The surface covered by this binder, on a ParA family protein from Pseudomonadota, consisted of an exposed strand edge, the loops on either side, and neighbouring helices bearing both hydrophobic and charged side chains. The binder was a miniprotein of 73 residues. All structures and outcomes described here were computed, and none was tested by experiment.

Target sequence: MTLSLPGRSIFFGNIKGGVGKSTLCMFMYEMLREKLSNYKTLLIDTDPQLTSSTVLRNTLPPEEIRQIPTGDRFDGVGISSLDGLIKNTLIDENNIICIDSGAGQLGSMMQIVKLTDVIIVPSSLSWTDLRPTLEFIHSIDELKQDFGVSNPHIIVVPNRISPQQRDYSILNDFVKDINVIISPPISDYAIVRNKSHGYKGISDINGSKFYEELERLANFLISHVINGELDRIYGT

Starting binder sequence: MKSAEEQAEEFVDAVLADPSADIETEIAGETYRLRDRGVEIALRDGIVFNALPSDPNFRDYVVKTAIIAEEKQ

Predicted complex (target, then binder):
């Protein structure tokens, strides 16, 4: 017996560049696509540079990839197109949308935030990453309060973390005044750095510790986001 | 004897009675920790929910999390 589940949109976003946002989005897209073979999966690349979609179109069917750049120079047309695509896709059950963005202005990010069920916010533990990350998260929280909504759910992903890192209290302290979810960390493995001259895909990382860490996050997204556990907890 | 719901309600009552305390308990295999006026809920797979006692929905978040964890056992 096959169950039909509501469609979900997942936005990979942060105003800070260099936090591994697009790399994480590409790996998560491929992993969810593989694990949820009874779903239709769609990647929407909103980065003006179109980095993730350009990389992935070499290996994925063209119908799974849409390019809708957003930002000030697109005068709102991108946001309107994105809104229409998300709504039309998620009318159907068993649809997952992953949305990738480049680093950008807070205002344009908030327009995407309004359209999504979940936001994945990757960050390292460095102060230069954490401070703008907290600003972004606070802006999302303020938006949700202003509109009286519980969506999007905010998931902070500690990313590019030293494998020897043991103390995560700085991150917990950093977000303690906001309702957020903190995922298990994604480590800064040499396999990612040394082979990240271009995107390597999940087949190139099979059997690695990095694959295991990505799979743990993907399994969390399946159970808590796609299967709707967060909606039960947060009441919408 | 006590359900996860009952244990979660007791934890919430203790947190609201003294938000500056250090309190830690386990409910349905998940760890609930009050520290520095925030509640961390550490799930079995290493995911941490951060919940704020000052949030008017705080009780609901904690109790519903515990109920869902018990259902999965």
């Amino acid at each position: 017996m096959t169950l039909s589940l509501p469609g979900r949109s997942i936005f990979f976003g942060n105003i800070k560049g260099g936090v591994g946002k697009s790399t994480l989005c590409m790996f998560m897209y491929e992993m969810l696509r593989e694990k949820l073979s009874n779903y239709k999966t769609l990647l929407i690349d909103t980065d003006p540079q179109l980095t993730s979609s350009t990389v992935l179109r070499n290996t994925l069917p063209p119908e799974e990839i849409r390019q809708i750049p957003t930002g000030d120079r697109f005068d709102g047309v991108g946001i309107s197109s994105l809104d229409g695509l998300i709504k039309n896709t998620l009318i159907d059950e068993n649809n997952i949308i992953c949305i990738d963005s480049g680093a950008g202005q807070l205002g344009s990010m908030m327009q995407i935030v309004k359209l999504t069920d979940v936001i994945i916010v990757p960050s390292s533990l460095s102060w230069t990453d954490l401070r703008p990350t907290l600003e972004f998260i606070h802006s999302i929280d303020e938006l949700k309060q202003d509109f009286g909504v519980s969506n999007p759910h905010i998931i902070v992903v500690p990313n590019r973390i030293s494998p020897q890192q043991r103390d995560y209290s700085i991150l917990n302290d950093f977000v303690k005044d906001i309702n957020v979810i903190i995922s298990p960390p994604i480590s800064d493995y040499a396999i990612v750095r040394n082979k990240s001259h271009g995107y390597k895909g999940i087949s190139d990382i099979n059997g690695s510790k990095f694959y295991e860490e990505l799979e743990r996050l993907a399994n969390f997204l399946i159970s808590h986001v796609i299967n709707g556990e967060l909606d039960r907890i947060y009441g919408t | 004897m006590k359900s996860a719901e009952e244990q979660a309600e007791e934890f919430v009552d203790a947190v609201l009675a003294d938000p500056s305390a250090d309190i830690e308990t386990e409910i349905a295999g998940e760890t609930y920790r009050l520290r520095d006026r925030g509640v961390e809920i550490a799930l079995r797979d290493g995911i941490v929910f951060n919940a704020l006692p000052s949030d008017p929905n705080f009780r609901d978040y904690v109790v519903k999390t515990a109920i869902i964890a018990e259902e999965k056992q």

In the starting model, the binder's fourth strand paired with the target's strand, Val48 and Asn50 making backbone hydrogen bonds to target Ile182 and Val180. The binder's second helix lay against the target's C-terminal helix. Each mutant was compared with the parent sequence, meaning the best design up to that point.

Asn50Phe replaced a fourth-strand amide that hydrogen-bonded to the backbone of target Val175. Predicted binding by this mutant trailed that of the parent sequence. No reliable pose emerged, so the cause was uncertain, although this parent may have depended on a bond that phenylalanine could not make.

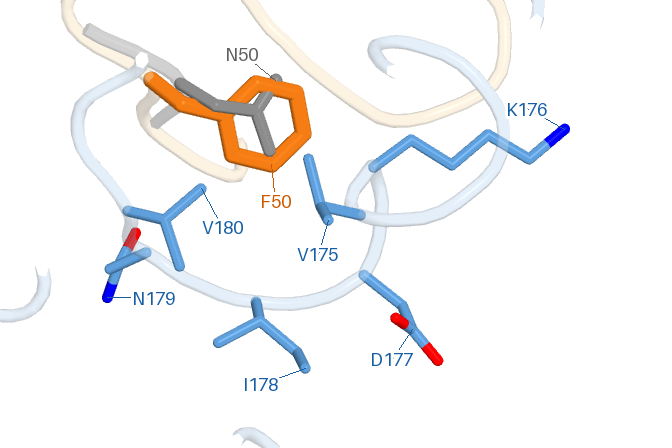
Asn50Phe laid onto the parent's pose, with the old side chain gray, the new one orange and target residues Val175 to Val180 blue. The close-ups each come from a single predicted structure, whose polar contacts are dashed; some don't hold up in repeat predictions, and the text doesn't count them.

Glu40Tyr altered a residue of the binder's third strand that rested against target Asn172. With this change, modelled binding got worse. The mutant could not be placed with confidence, leaving the loss of charge and the gain in bulk both possible causes.

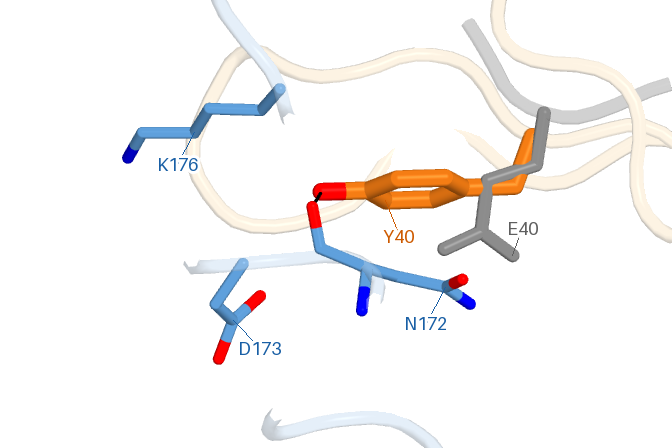
Glu40Tyr with target Asn172, Asp173 and Lys176.

Asn50Ser put a short hydroxyl side chain in place of the amide that reached target Val175. The target was predicted to find this mutant a looser partner. Its pose was unresolved, but the result suggested that polarity alone was not enough here.

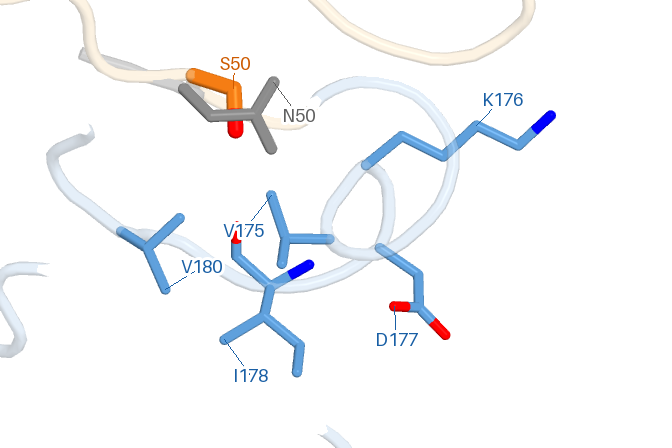
Asn50Ser laid onto the parent's pose, near target Val175, Lys176 and Ile178.

Glu40Asp kept the binder's negative charge beside target Asn172 while shortening the side chain by one carbon. For computed binding, the change was harmful, and again no dependable pose was obtained. Glutamate's reach may have mattered as well as its charge. The starting design remained the parent.

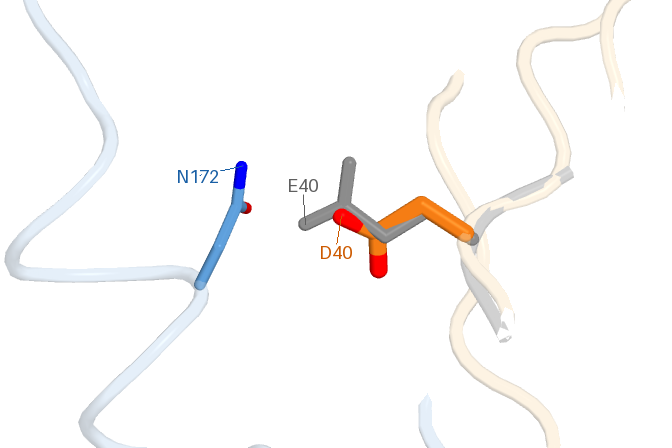
Glu40Asp laid onto the parent's pose, beside target Asn172.

Ala51Phe enlarged a fourth-strand residue that only grazed target Asn179. Predicted affinity rose sharply. The new ring lay against target Tyr234, probably burying aromatic surface that a methyl group could not reach and tying the binder's strand to the target's C-terminal helix. This mutant became the parent sequence.

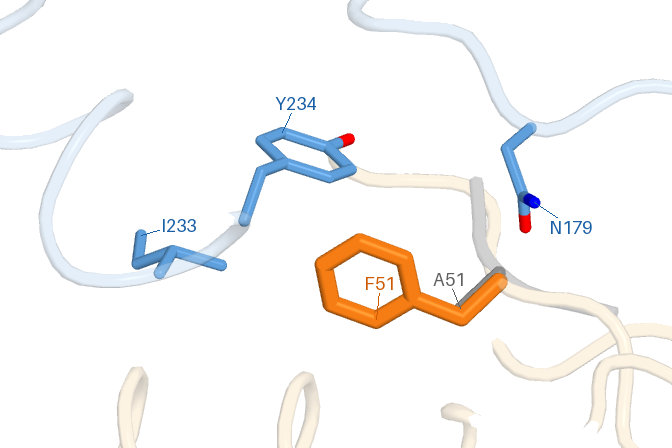
Ala51Phe with target Asn179, Ile233 and Tyr234.

Lys64Asn changed a residue of the binder's second helix that leaned on target Ile233. Modelled binding surpassed that of the parent. Asparagine kept that contact and hydrogen-bonded to the backbone of target Arg232 and Ile233. Carbonyls at the end of a helix often lack partners, so an amide donor plausibly suited the site. The gain came although binder Asp45 lost a hydrogen bond to target His224, and binder Tyr61 and Ile68 drew away from target Ile233 and Glu229, respectively. The change was carried forward.

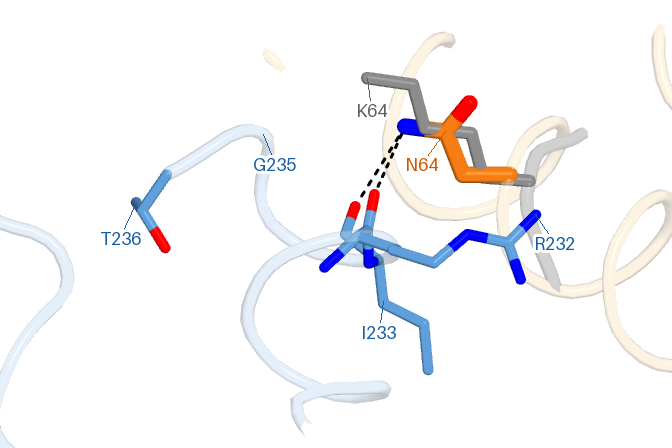
Lys64Asn with target Arg232, Ile233, Gly235 and Thr236.

Phe49Met substituted a flexible chain for the fourth-strand ring that sat among target Ile181, Leu230 and Ile233. Predicted binding stayed about where it was. Methionine still touched Ile181 and Ile233 and traded Leu230 for Tyr234, suggesting that this patch needed hydrophobic bulk more than aromaticity. Phe49 was retained.

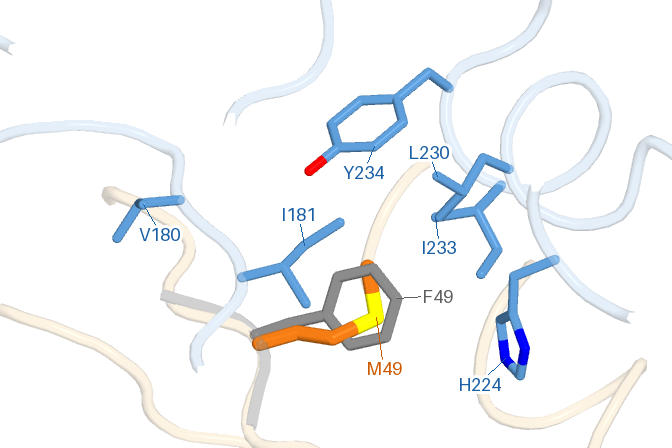
Phe49Met with target Ile181, Leu230, Ile233 and Tyr234.

Phe51Val exchanged the binder's ring against target Tyr234 for a small, branched side chain. The model made this mutant a looser partner. Valine merely brushed target Asn179, as alanine had, and the return of the bond from binder Asp45 to target His224 did not compensate. Although well suited to strands, valine was apparently too short, and Phe51 stayed.

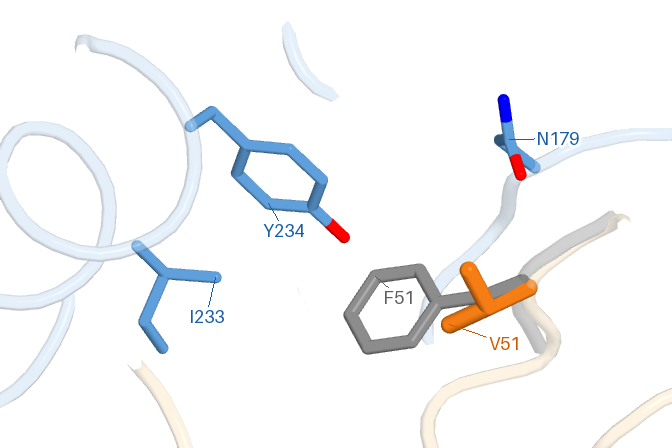
Phe51Val with target Asn179, Ile233 and Tyr234.

Val48Gln changed a binder residue whose backbone paired with target Ile182. For predicted binding, it was inconsequential. Glutamine preserved the pairing, rested on Ile182 and hydrogen-bonded to target Asn172, while binder Asn50 settled against target Val180. The added contacts may only have repaid the cost of ordering and desolvating a long polar chain. The change was not kept.

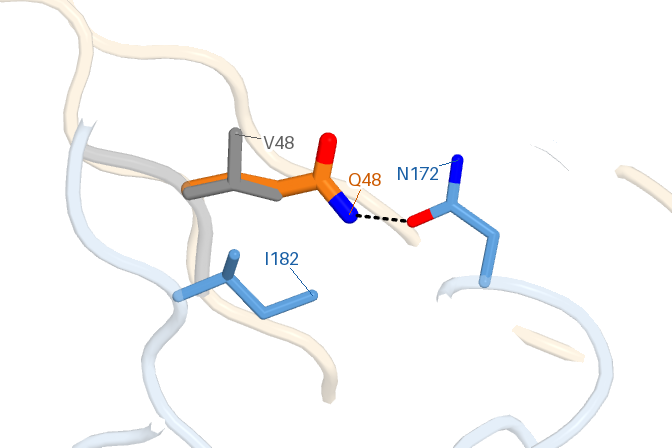
Val48Gln with target Asn172 and Ile182.

Asn64Asp placed a carboxylate where the binder's amide bonded to the backbone of target Arg232 and Ile233. Computed affinity fell steeply. Aspartate scarcely touched either residue. Because the two side chains are nearly the same shape, the likely cause was chemical: aspartate could not donate hydrogen bonds, and its charge would be unwelcome among the carbonyls at a helix end. Asn64 remained.

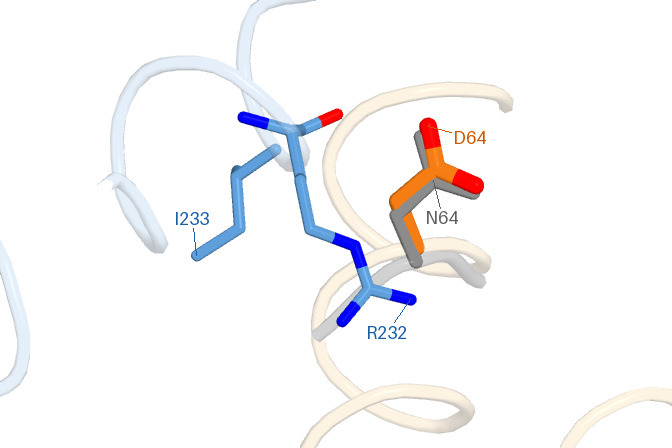
Asn64Asp with target Arg232 and Ile233.

Asn50Gln lengthened a binder amide that, in the current parent, bonded to the backbone of target Val175, Lys176 and Ile178. Predicted binding resembled that of the parent. Glutamine kept the bonds to Val175 and Ile178, lay against Val175 and Lys176, and maintained the strand pairing with Val180. The longer amide seemed to do much the same job, and the parent was left unchanged.

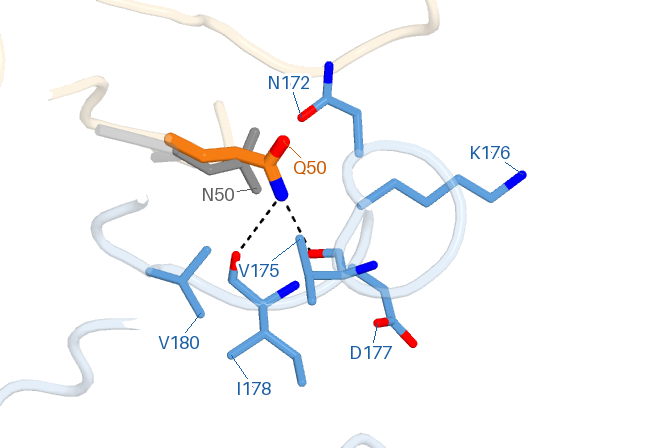
Asn50Gln with target Val175, Lys176, Ile178 and Val180.

Phe51Lys introduced a positive charge where the binder's ring met target Tyr234. Here modelled binding got much worse. Lysine hydrogen-bonded to Tyr234; elsewhere, binder Asn50 lost its bond to target Lys176, and binder Ile68 regained target Glu229. A polar link was probably a poor substitute for burying a broad nonpolar face, and the change was discarded.

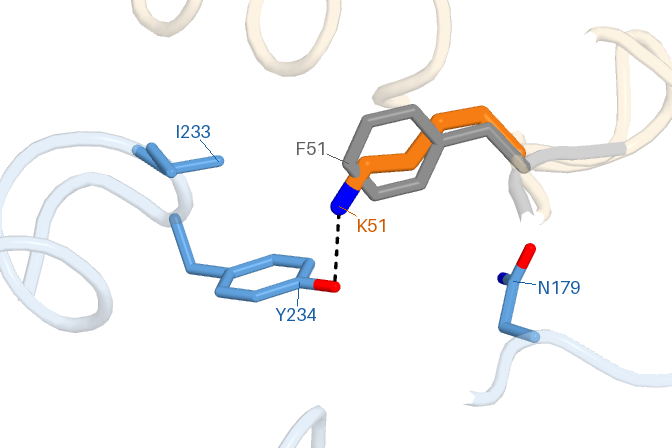
Phe51Lys with target Asn179, Ile233 and Tyr234.

Asn50Tyr set a phenol in place of the binder amide that engaged the backbone of target Val175, Lys176 and Ile178. The target was predicted to find this mutant a far looser partner. Tyrosine may have given up those bonds without finding packing to replace them, but there was no trustworthy pose to confirm this. Asn50 was retained.

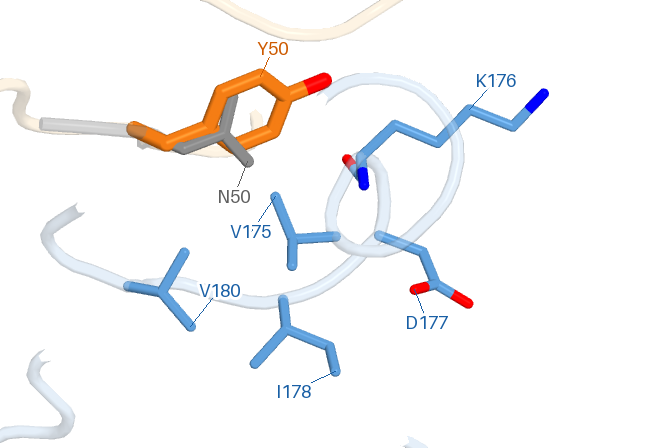
Asn50Tyr laid onto the parent's pose, near target Val175, Lys176 and Ile178.

Ile47Met altered a fourth-strand residue lying against target Ser183, Pro184 and Phe220. The change made little difference to computed binding. Methionine kept these neighbours and added target Ile181, while binder Phe49 reached target Phe220. Extra hydrophobic contact apparently brought no net benefit here, and the parent stood.

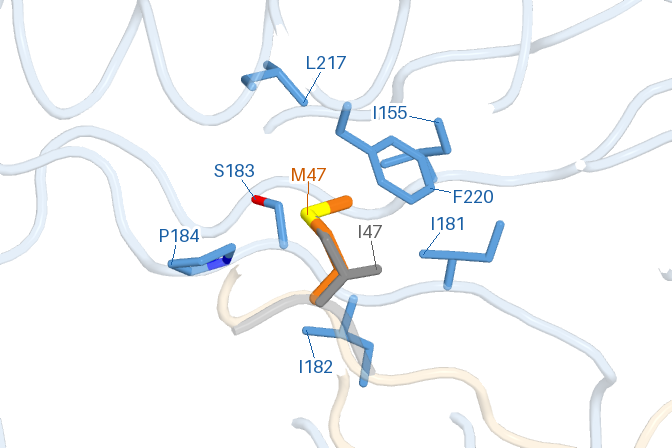
Ile47Met with target Ile181, Ser183, Pro184 and Phe220.

Ile47Gly removed the same binder side chain from target Ser183, Pro184 and Phe220 altogether. Predicted affinity rose. Glycine itself made only glancing contact, but binder Asp45, in the adjacent loop, now lay against Phe220 and bonded to target His224, and binder Tyr61 returned to target Ile233. The added room or backbone freedom may have let the loop seat better. This mutant became the parent sequence.

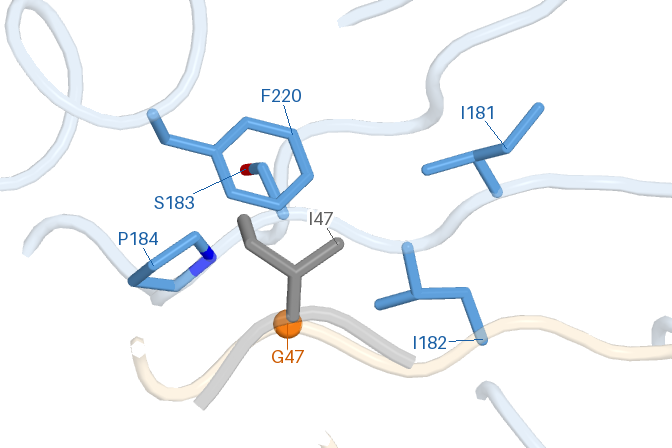
Ile47Gly with target Ile182, Ser183, Pro184 and Phe220.

Tyr61Leu replaced a ring on the binder's second helix that covered target Ile233 and Tyr234. Modelled binding was similar to that of the parent. Leucine touched both residues. Binder Phe51 lost its contact with Tyr234, while binder Phe49 and Asn50 gained contacts with target His224 and Val180, respectively. These shifts may have cancelled out, and the change was not adopted.

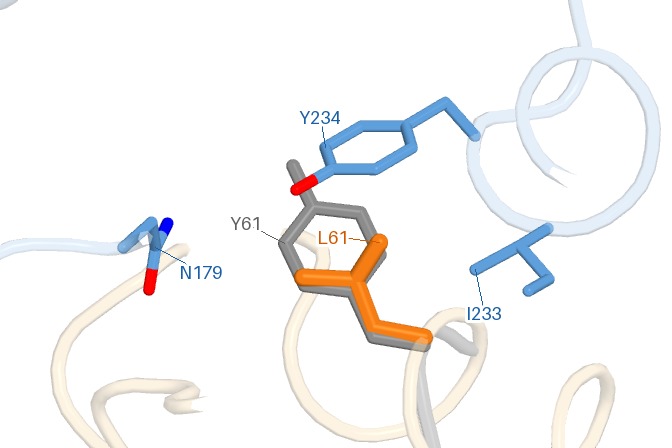
Tyr61Leu with target Asn179, Ile233 and Tyr234.

Tyr61Gln offered an amide in place of that ring over target Ile233 and Tyr234. Predicted binding stayed much as it was. Glutamine kept both contacts and hydrogen-bonded to target Asn179. Binder Phe49 gained target His224 and binder Phe51 gained target Ile233, but binder Asn64 lost its bond to the Ile233 backbone. Position 61 seemed to accept varied side chains that could reach the helix, and tyrosine was kept.

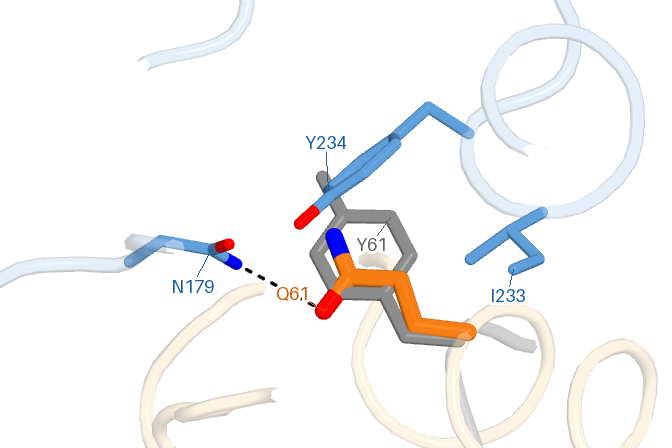
Tyr61Gln with target Asn179, Ile233 and Tyr234.

Asn50Trp put an indole where the binder's amide touched target Lys176 and bonded to the backbone of Val175, Lys176 and Ile178. Computed affinity held steady. Tryptophan lost those side-chain bonds but rested on target Val175 and Val180 and preserved the strand pairing, so packing may have replaced hydrogen bonding. The contacts did not explain why phenylalanine and tyrosine had fared worse; each ring had been tried in a different parent, and this one may have been more tolerant. Asn50 stayed.

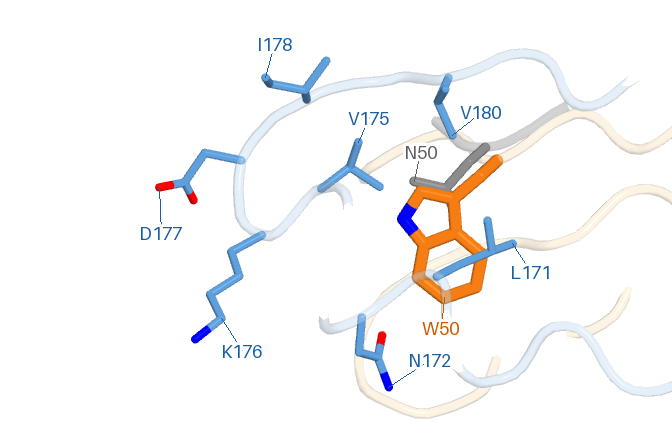
Asn50Trp with target Val175, Lys176, Ile178 and Val180.

The best design overall carried Ile47Gly, Ala51Phe and Lys64Asn. It was predicted to bind far better than the starting design, and its interface was modelled with confidence.

Final binder sequence: MKSAEEQAEEFVDAVLADPSADIETEIAGETYRLRDRGVEIALRDGGVFNFLPSDPNFRDYVVNTAIIAEEKQ

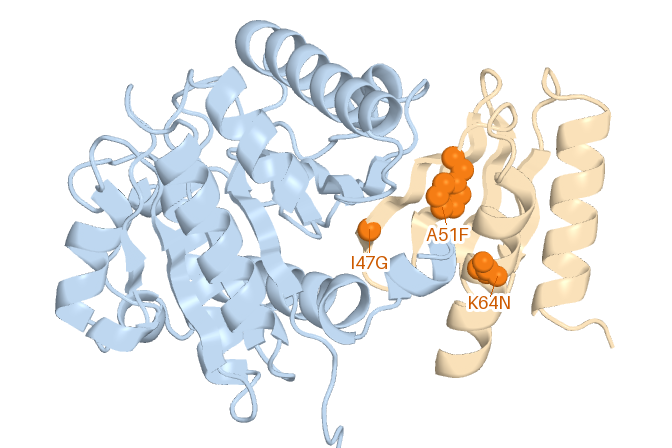
The final complex, with the target pale blue, the binder pale orange and the side chains that differ from the start as orange spheres.

The predictions favored a binder that paired with the target's strand through the backbone of positions 48 and 50 and held the target's C-terminal helix with a large nonpolar ring at 51 and a short, neutral hydrogen-bond donor at 64. Either phenylalanine or methionine served at 49, and glycine did better than a bulky hydrophobic residue at 47. An amide at 50 suited the backbone around target Val175 to Ile178, although tryptophan matched it in the best design, while the side chains at 48 and 61 tolerated the changes tried. Binder Leu52 and Asp55 on the target loop, Ile68 on the helix, and the salt bridges from Glu71 and Lys72 to target Arg232 and Glu229 also formed part of the interface but were never varied. The predictions disfavored small side chains or lysine at 51, aspartate at 64 and, in the parents where they were tried, serine, phenylalanine or tyrosine at 50 and tyrosine or aspartate in place of Glu40.